# Editing a nanobody against a nucleoside phosphorylase

The target was pyrimidine/purine nucleoside phosphorylase from Leptonema illini: MEHFDNVRLVPKANIYDGGKCVSHTFYSEDWKKKTAGVMFPATHHFNTEEPERMDVIEGQCRVRLAGETDWKEYQKGEFFDVPGHSSFDIEIIETMHYICHFG

The starting nanobody, numbered sequentially along its chain, was: QVQLQESGGGLVQAGGSLRLSCAASGTILRINDTGWYRQAPGKERELVAGILSDGYPYYADSVKGRFTISRDNAKNTVYLQMNSLKPEDTAVYYCAVDMWLGGNPFALRKYWGQGTQVTVSS

The predicted pose of the binder on its target:
Amino acid sequence: MEHFDNVRLVPKANIYDGGKCVSHTFYSEDWKKKTAGVMFPATHHFNTEEPERMDVIEGQCRVRLAGETDWKEYQKGEFFDVPGHSSFDIEIIETMHYICHFG
Amino acid sequence: QVQLQESGGGLVQAGGSLRLSCAASGTILRINDTGWYRQAPGKERELVAGILSDGYPYYADSVKGRFTISRDNAKNTVYLQMNSLKPEDTAVYYCAVDMWLGGNPFALRKYWGQGTQVTVSS
């Protein structure tokens, strides 16, 4: 399990969709922006601006990137990349803990 | 939309000081942080300093102790005070803001200003 040392954590939580997605923004030592979050069971459609990597820390989801017809499943220890200026559909099967890397 | 207007660049002798300003206008409620970047000819754009939405400042090692970033919330303006300038600080300086779009946790967009030239002569 990955952990981060010497981070700057923003104490105010980011809360979306009535609490079904919550996260905290933090910055690694090199000032790269990340979020640590939790998504409860639901289906979402999200847009991106910069490229993003989603590390699945716990739980299970399936993801369909823009332009694809098939869903791909992801679980603990796996990751998926989303292009910038794009979108993805995500279904949370088991409450998912994640790290999102921006840029 | 956010619009950024940089000012304060110019020519200065080594050891001198300049203060850059970055005025933000438009829809600014979701700004995550504001940063200053610089790009010298033939080099990649690099972070110089930034200030988080709560006012916490951070600096690249190369400018720490010489540069100070601050914010005036009443004017929606971020300042970069540059002291003890060196010829190697010569670059185009860009202001940038990170902004969350549409209440979406993954739509983080970076907006850039046009840049202001800083030239430090020996």

Every structure and binding outcome here came from prediction, and nothing was measured.

## W100F

We began in the nanobody's CDR3, where W100 rested against target F102. With W100F, computed binding went up, giving us a new lead. The phenylalanine kept that contact, so a smaller ring was apparently enough, though the contacts did not explain the gain.

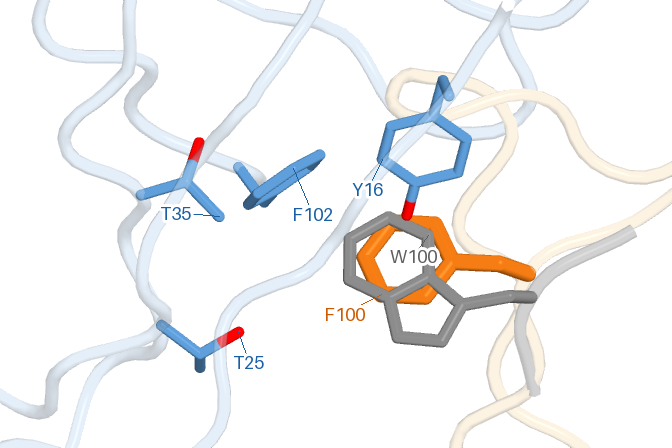
W100F is shown with target Y16, T25, T35 and F102, the old side chain in gray, the new in orange and target residues in blue. Here and below, any dashes link polar atoms that lie close in one sampled model; the text follows the consensus of the predictions, so the two can differ.

## Y58V and P105T

Y58, in CDR2, lay against target W31, while P105, in CDR3, met target Y16 and F46. Together, Y58V and P105T were predicted to be very harmful, and no reliable complex emerged. Either lost ring could have mattered, since both had faced aromatic partners.

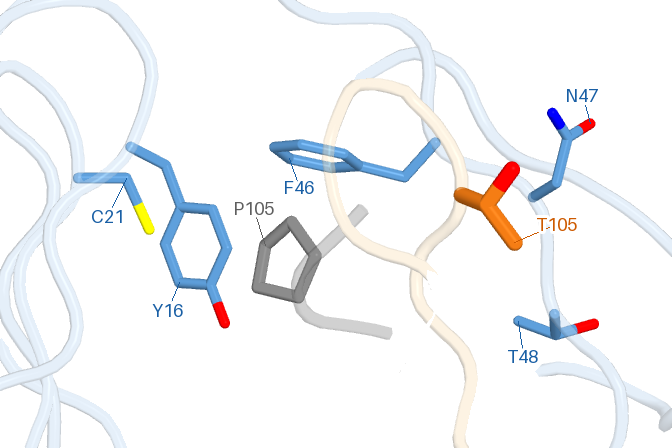
P105T is overlaid on the earlier pose near target Y16, C21 and F46.

## R30S, L52E and D98E

R30, in CDR1, had no consistent partner. L52, in CDR2, touched target R8 and Y27, and D98, in CDR3, formed a salt bridge with target K33. Computed binding went down with these edits, so the current lead stayed. E98 kept the bridge, but E52 touched target V10 instead of leucine's partners. The blame could not be assigned to one edit.

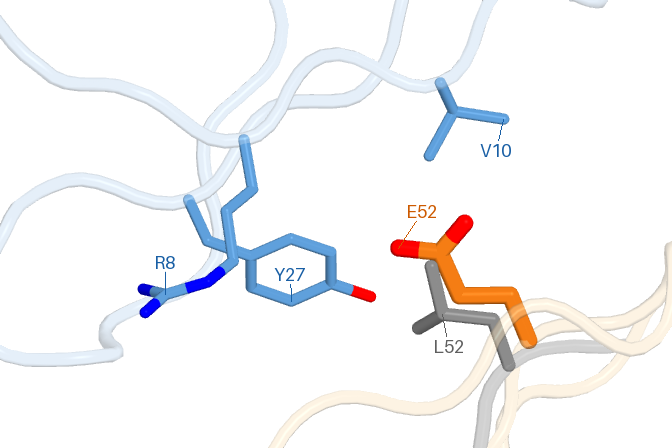
L52E is shown with target R8, V10 and Y27.

## L52E, A107G and R109K

Here L52, beside target R8 and Y27, changed along with two CDR3 residues. A107 had a backbone hydrogen bond to target N47, and R109 leaned on target E49. The combination was predicted to be beneficial, and all three edits entered the current lead.

This time E52 kept leucine's partners, adding a salt bridge to R8 and a hydrogen bond to target W31. K109 paired with E49, while G107 only grazed the target. Matching charges plausibly helped, but notice that L52E had now appeared in both a loss and a gain.

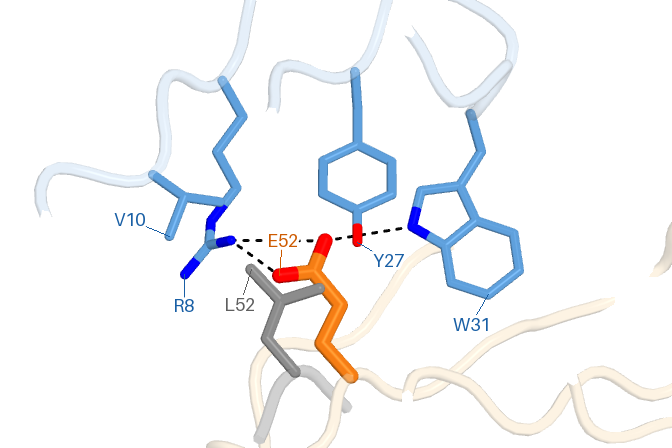
L52E is shown with target R8, V10, Y27 and W31.

## E52W, L101Y and N104Q

E52 engaged target R8, Y27 and W31. In CDR3, L101 touched target E49, and N104 lay against target F46 while hydrogen bonding to the backbone of target N47. Computed binding fell sharply, leaving no dependable pose. Tryptophan could not supply the salt bridge to R8, and any of the larger side chains might have crowded the interface.

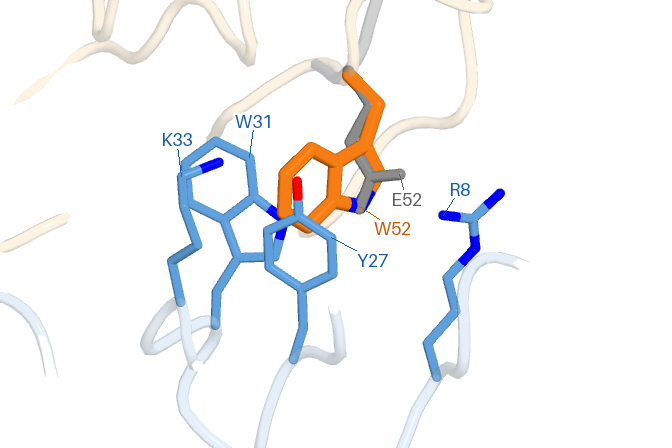
E52W is overlaid on the earlier pose with target R8, Y27, W31 and K33.

## D98E

Next came D98E alone, lengthening the acid paired with target K33. It was predicted to be strongly deleterious. The salt bridge survived, but binder D33 lost its packing on target W31, and binder Y58 lost target D30. The extra carbon probably nudged neighbouring contacts apart, so keeping the charge was not enough.

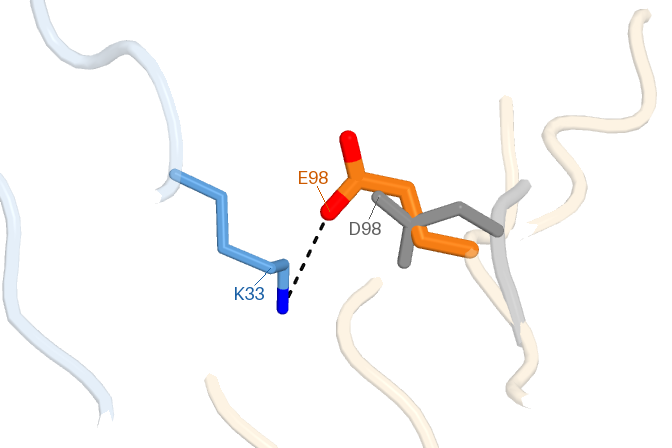
D98E is shown with target K33.

## Y56I and D98Y

Y56, in CDR2, rested on target R8, and D98 paired with target K33. This design sent computed binding far down. I56 scarcely reached R8, and Y98 touched K33 with no charge to offer. Binder E52 switched its salt bridge from R8 to K33, suggesting that the charge network had rearranged at a cost.

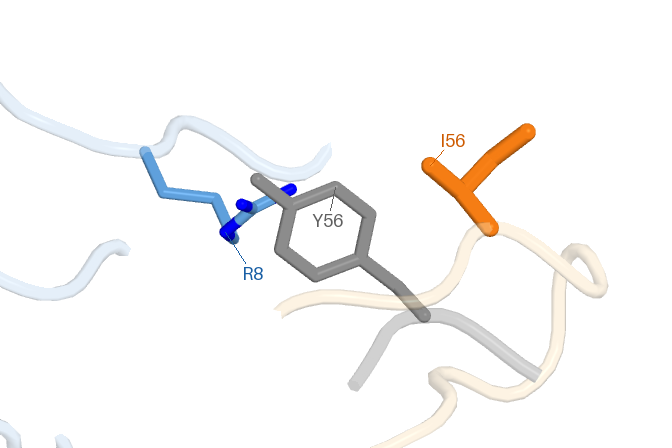
Y56I is shown with target R8.

## G50S, Y58H and L108V

G50, in CDR2, just brushed target W31, and Y58 covered target D30 and W31. L108, in CDR3, packed against target K33 and F102, with a backbone hydrogen bond to target E50. The edits were predicted to be severely harmful, and the binder's placement became uncertain. Crowding at 50 or thinner packing at 58 or 108 could each have contributed.

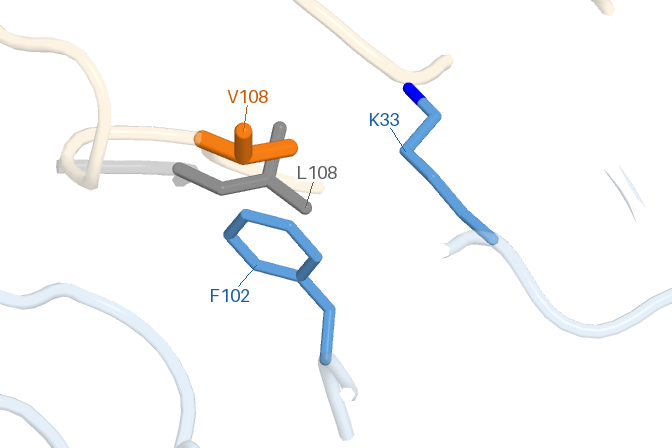
L108V is shown with target K33 and F102.

## N104I and P105F

These CDR3 neighbours both touched target F46. N104 also bonded to the backbone of target N47, and P105 met target Y16 and C21. Computed binding dropped steeply, with no trustworthy pose. Isoleucine cannot make a side-chain hydrogen bond, and phenylalanine lacks proline's backbone constraint, so the loop may have lost its shape.

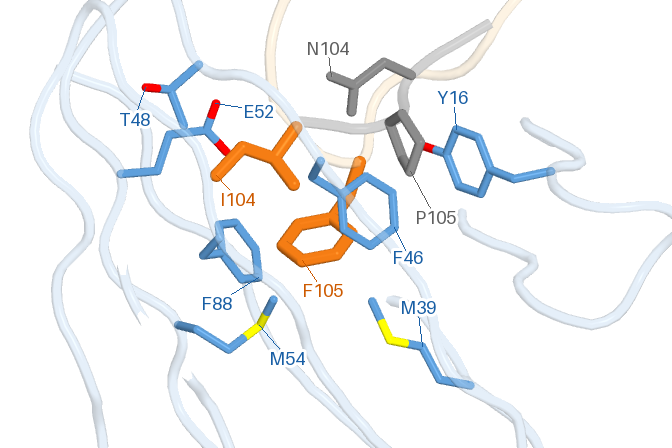
N104I and P105F are shown with target residues including Y16, F46 and F88.

## N32P and D33S

In CDR1, N32 hydrogen bonded to target K33. Binder D33 formed a salt bridge with that lysine, hydrogen bonded to target Y27 and touched target W31. The pair of edits was predicted to be deleterious. P32 had no lasting contact and S33 hardly reached Y27 or K33, so lost polar interactions were the likely cost.

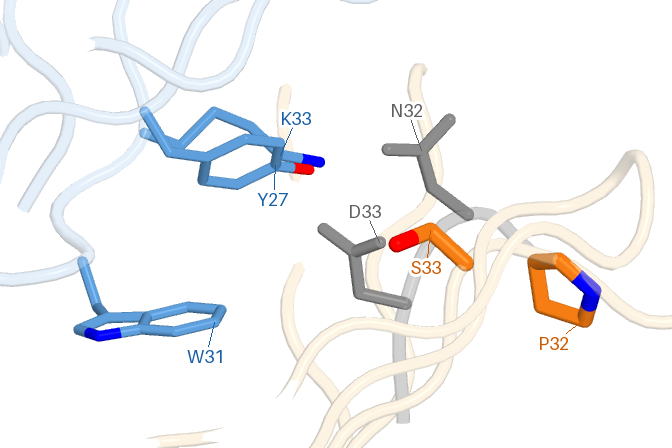
N32P and D33S are shown with target Y27, W31 and K33.

## Y58N

Y58N replaced the ring lying across target D30 and W31 with a small amide. Computed binding went down. N58 still touched W31 but no longer packed against D30, which suggested that tyrosine's broad surface was useful here.

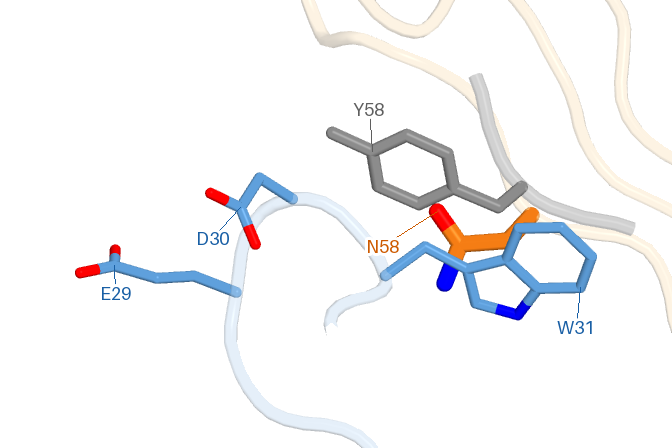
Y58N is shown with target E29, D30 and W31.

## L108I

L108I moved a methyl group in the side chain that met target K33 and F102. The edit was predicted to be very harmful, and no convincing complex formed. Isoleucine, like the valine tried earlier, branches next to the backbone. That shape may have spoiled the packing or the backbone bond to target E50.

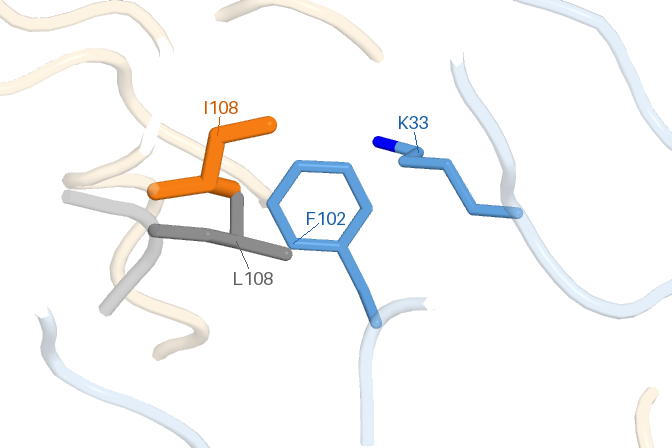
L108I is shown with target K33 and F102.

## T34S and G50E

T34, in CDR1, and G50, in CDR2, both only skimmed target W31. With these edits computed binding plunged, and the pose could not be trusted. Glutamate may have put bulk and charge where there was little room, although T34S could not be ruled out.

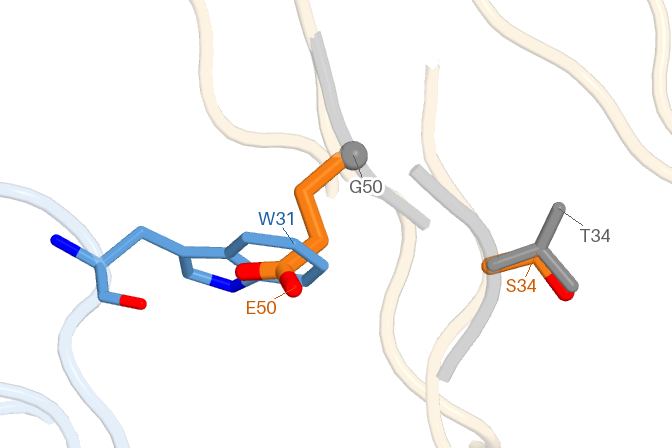
T34S and G50E are overlaid on the earlier pose with target W31.

## D33E

D33E extended the CDR1 acid that engaged target Y27, W31 and K33. It was predicted to be harmful. E33 kept Y27 and K33 and even gained a salt bridge to target R8, but it left W31. Binder E52 also lost target Y27, and binder Y58 lost target D30. The added bridge apparently did not repay the disturbed packing.

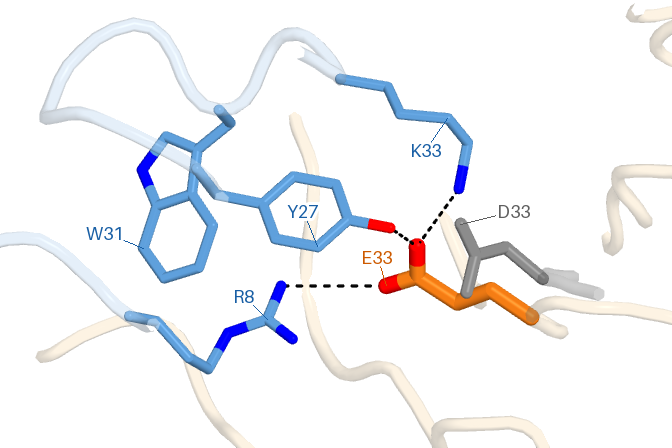
D33E is shown with target R8, Y27, W31 and K33.

## G50W and L101F

G50 sat at the edge of target W31, and L101 touched target E49. Making both aromatic drove computed binding well down. W50 barely met target Y27, F101 found no regular partner, and binder D33, E52 and Y58 each lost packing. The tryptophan may have wedged that region apart.

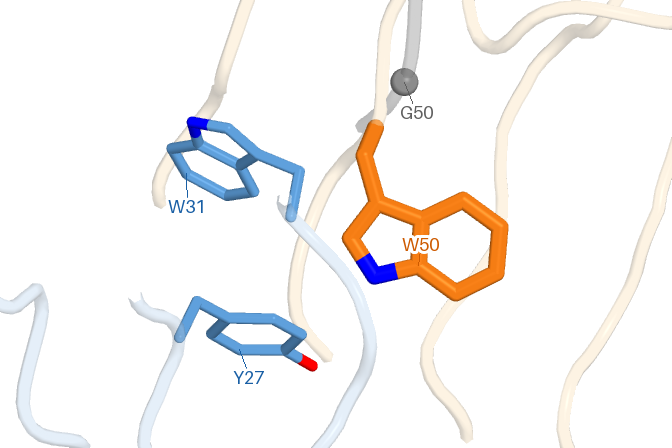
G50W is shown with target Y27 and W31.

## G50L, Y56R and Y58D

These edits all fell in CDR2, where G50 grazed target W31, Y56 met target R8, and Y58 met target D30 and W31. They were predicted to be strongly deleterious, with no credible pose. Like charges may have repelled, R56 against R8 and D58 against D30, and leucine again added bulk at 50.

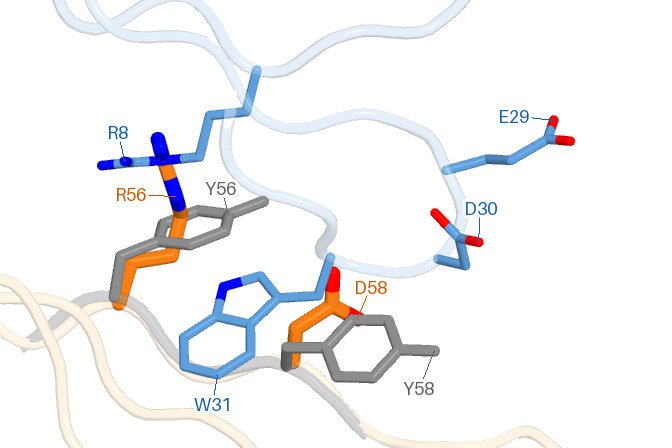
Y56R and Y58D are overlaid on the earlier pose with target R8, E29, D30 and W31.

## N104S and K109R

N104 touched target F46 and bonded to the backbone of target N47, while K109 paired with target E49. Computed binding went down heavily, and no reliable pose remained. Earlier leads had accommodated arginine at 109, so suspicion fell more on the short serine, though neither edit was tested alone.

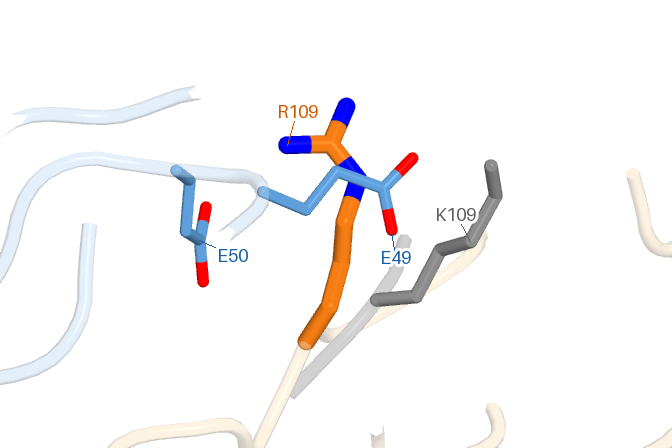
K109R is shown with target E49 and E50.

## P105Y

P105 nestled among target Y16, C21 and F46. Tyrosine in its place was predicted to be highly deleterious. The binder shifted, Y105 hydrogen bonded to target E49 instead, and binder D33 lost its salt bridge to target K33. The site seemed to need proline's compact, constrained shape.

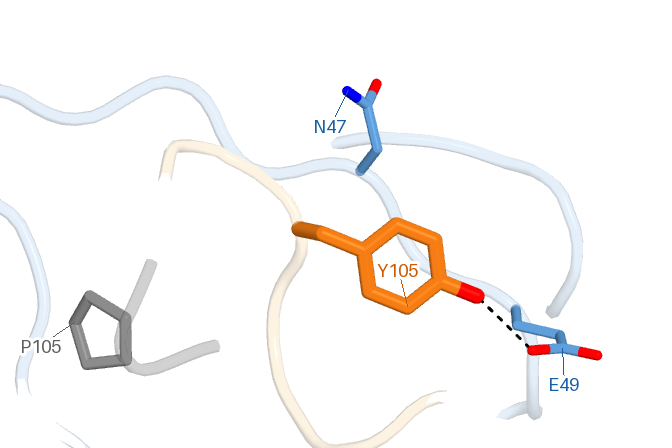
P105Y is shown with target N47 and E49, the old binder overlaid on the new pose.

## R30S and G102E

Neither R30, in CDR1, nor G102, in CDR3, contacted the target consistently. Computed binding went up with these edits, and both joined the current lead. The new residues also lacked stable partners, so the contacts offered no explanation. A change in overall charge or loop preference was possible.

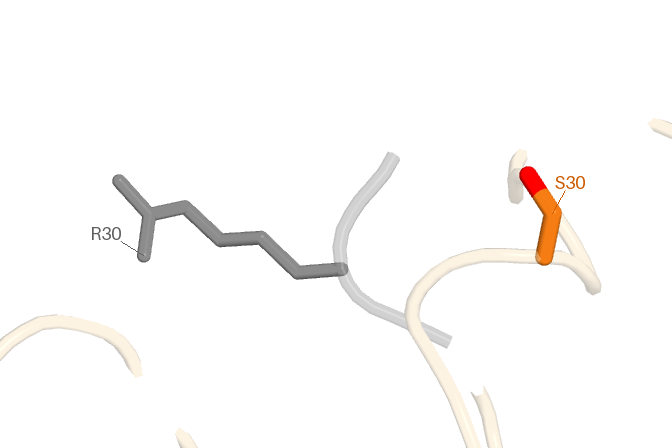
R30S is shown with the old binder overlaid on the new pose and no target residue close enough to draw.

## The resulting nanobody

That design was the best overall, carrying R30S, L52E, W100F, G102E, A107G and R109K. Its computed binding was far above the start, with a confidently predicted interface.

Its sequence was: QVQLQESGGGLVQAGGSLRLSCAASGTILSINDTGWYRQAPGKERELVAGIESDGYPYYADSVKGRFTISRDNAKNTVYLQMNSLKPEDTAVYYCAVDMFLEGNPFGLKKYWGQGTQVTVSS

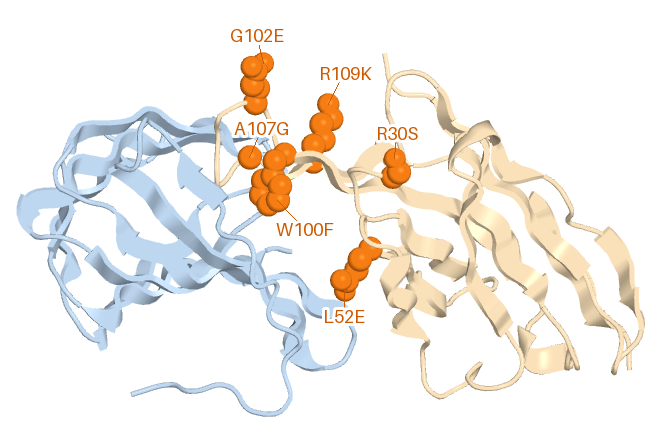
The whole complex is shown with the target in pale blue, the binder in pale orange and the changed side chains as orange spheres.

## What this target wanted from a binder

The predictions favored a closely fitted CDR3. Binder F106, never edited, lay against target M39, F46, M54, F88, Y98 and C100. Beside it, the preferred residues were a compact proline at 105 and an asparagine at 104 that bonded to the backbone of target N47. Binder L108 and F100 supplied nonpolar packing against target F102, and K109 lay against target E49.

Elsewhere, the models favored acids of the proper length: aspartates at binder 33 and 98 for target K33, and E52, alongside D54, for target R8. Binder Y56 covered R8, while Y58 and framework L47 packed against target W31.

The predictions argued against lengthening D33 or D98, branching next to the backbone at 108, enlarging P105 or shrinking Y58. Replacing G50 or N104 also looked risky, although those edits always came with others. Throughout, preserving the fit appeared to matter more than adding bulk or another salt bridge.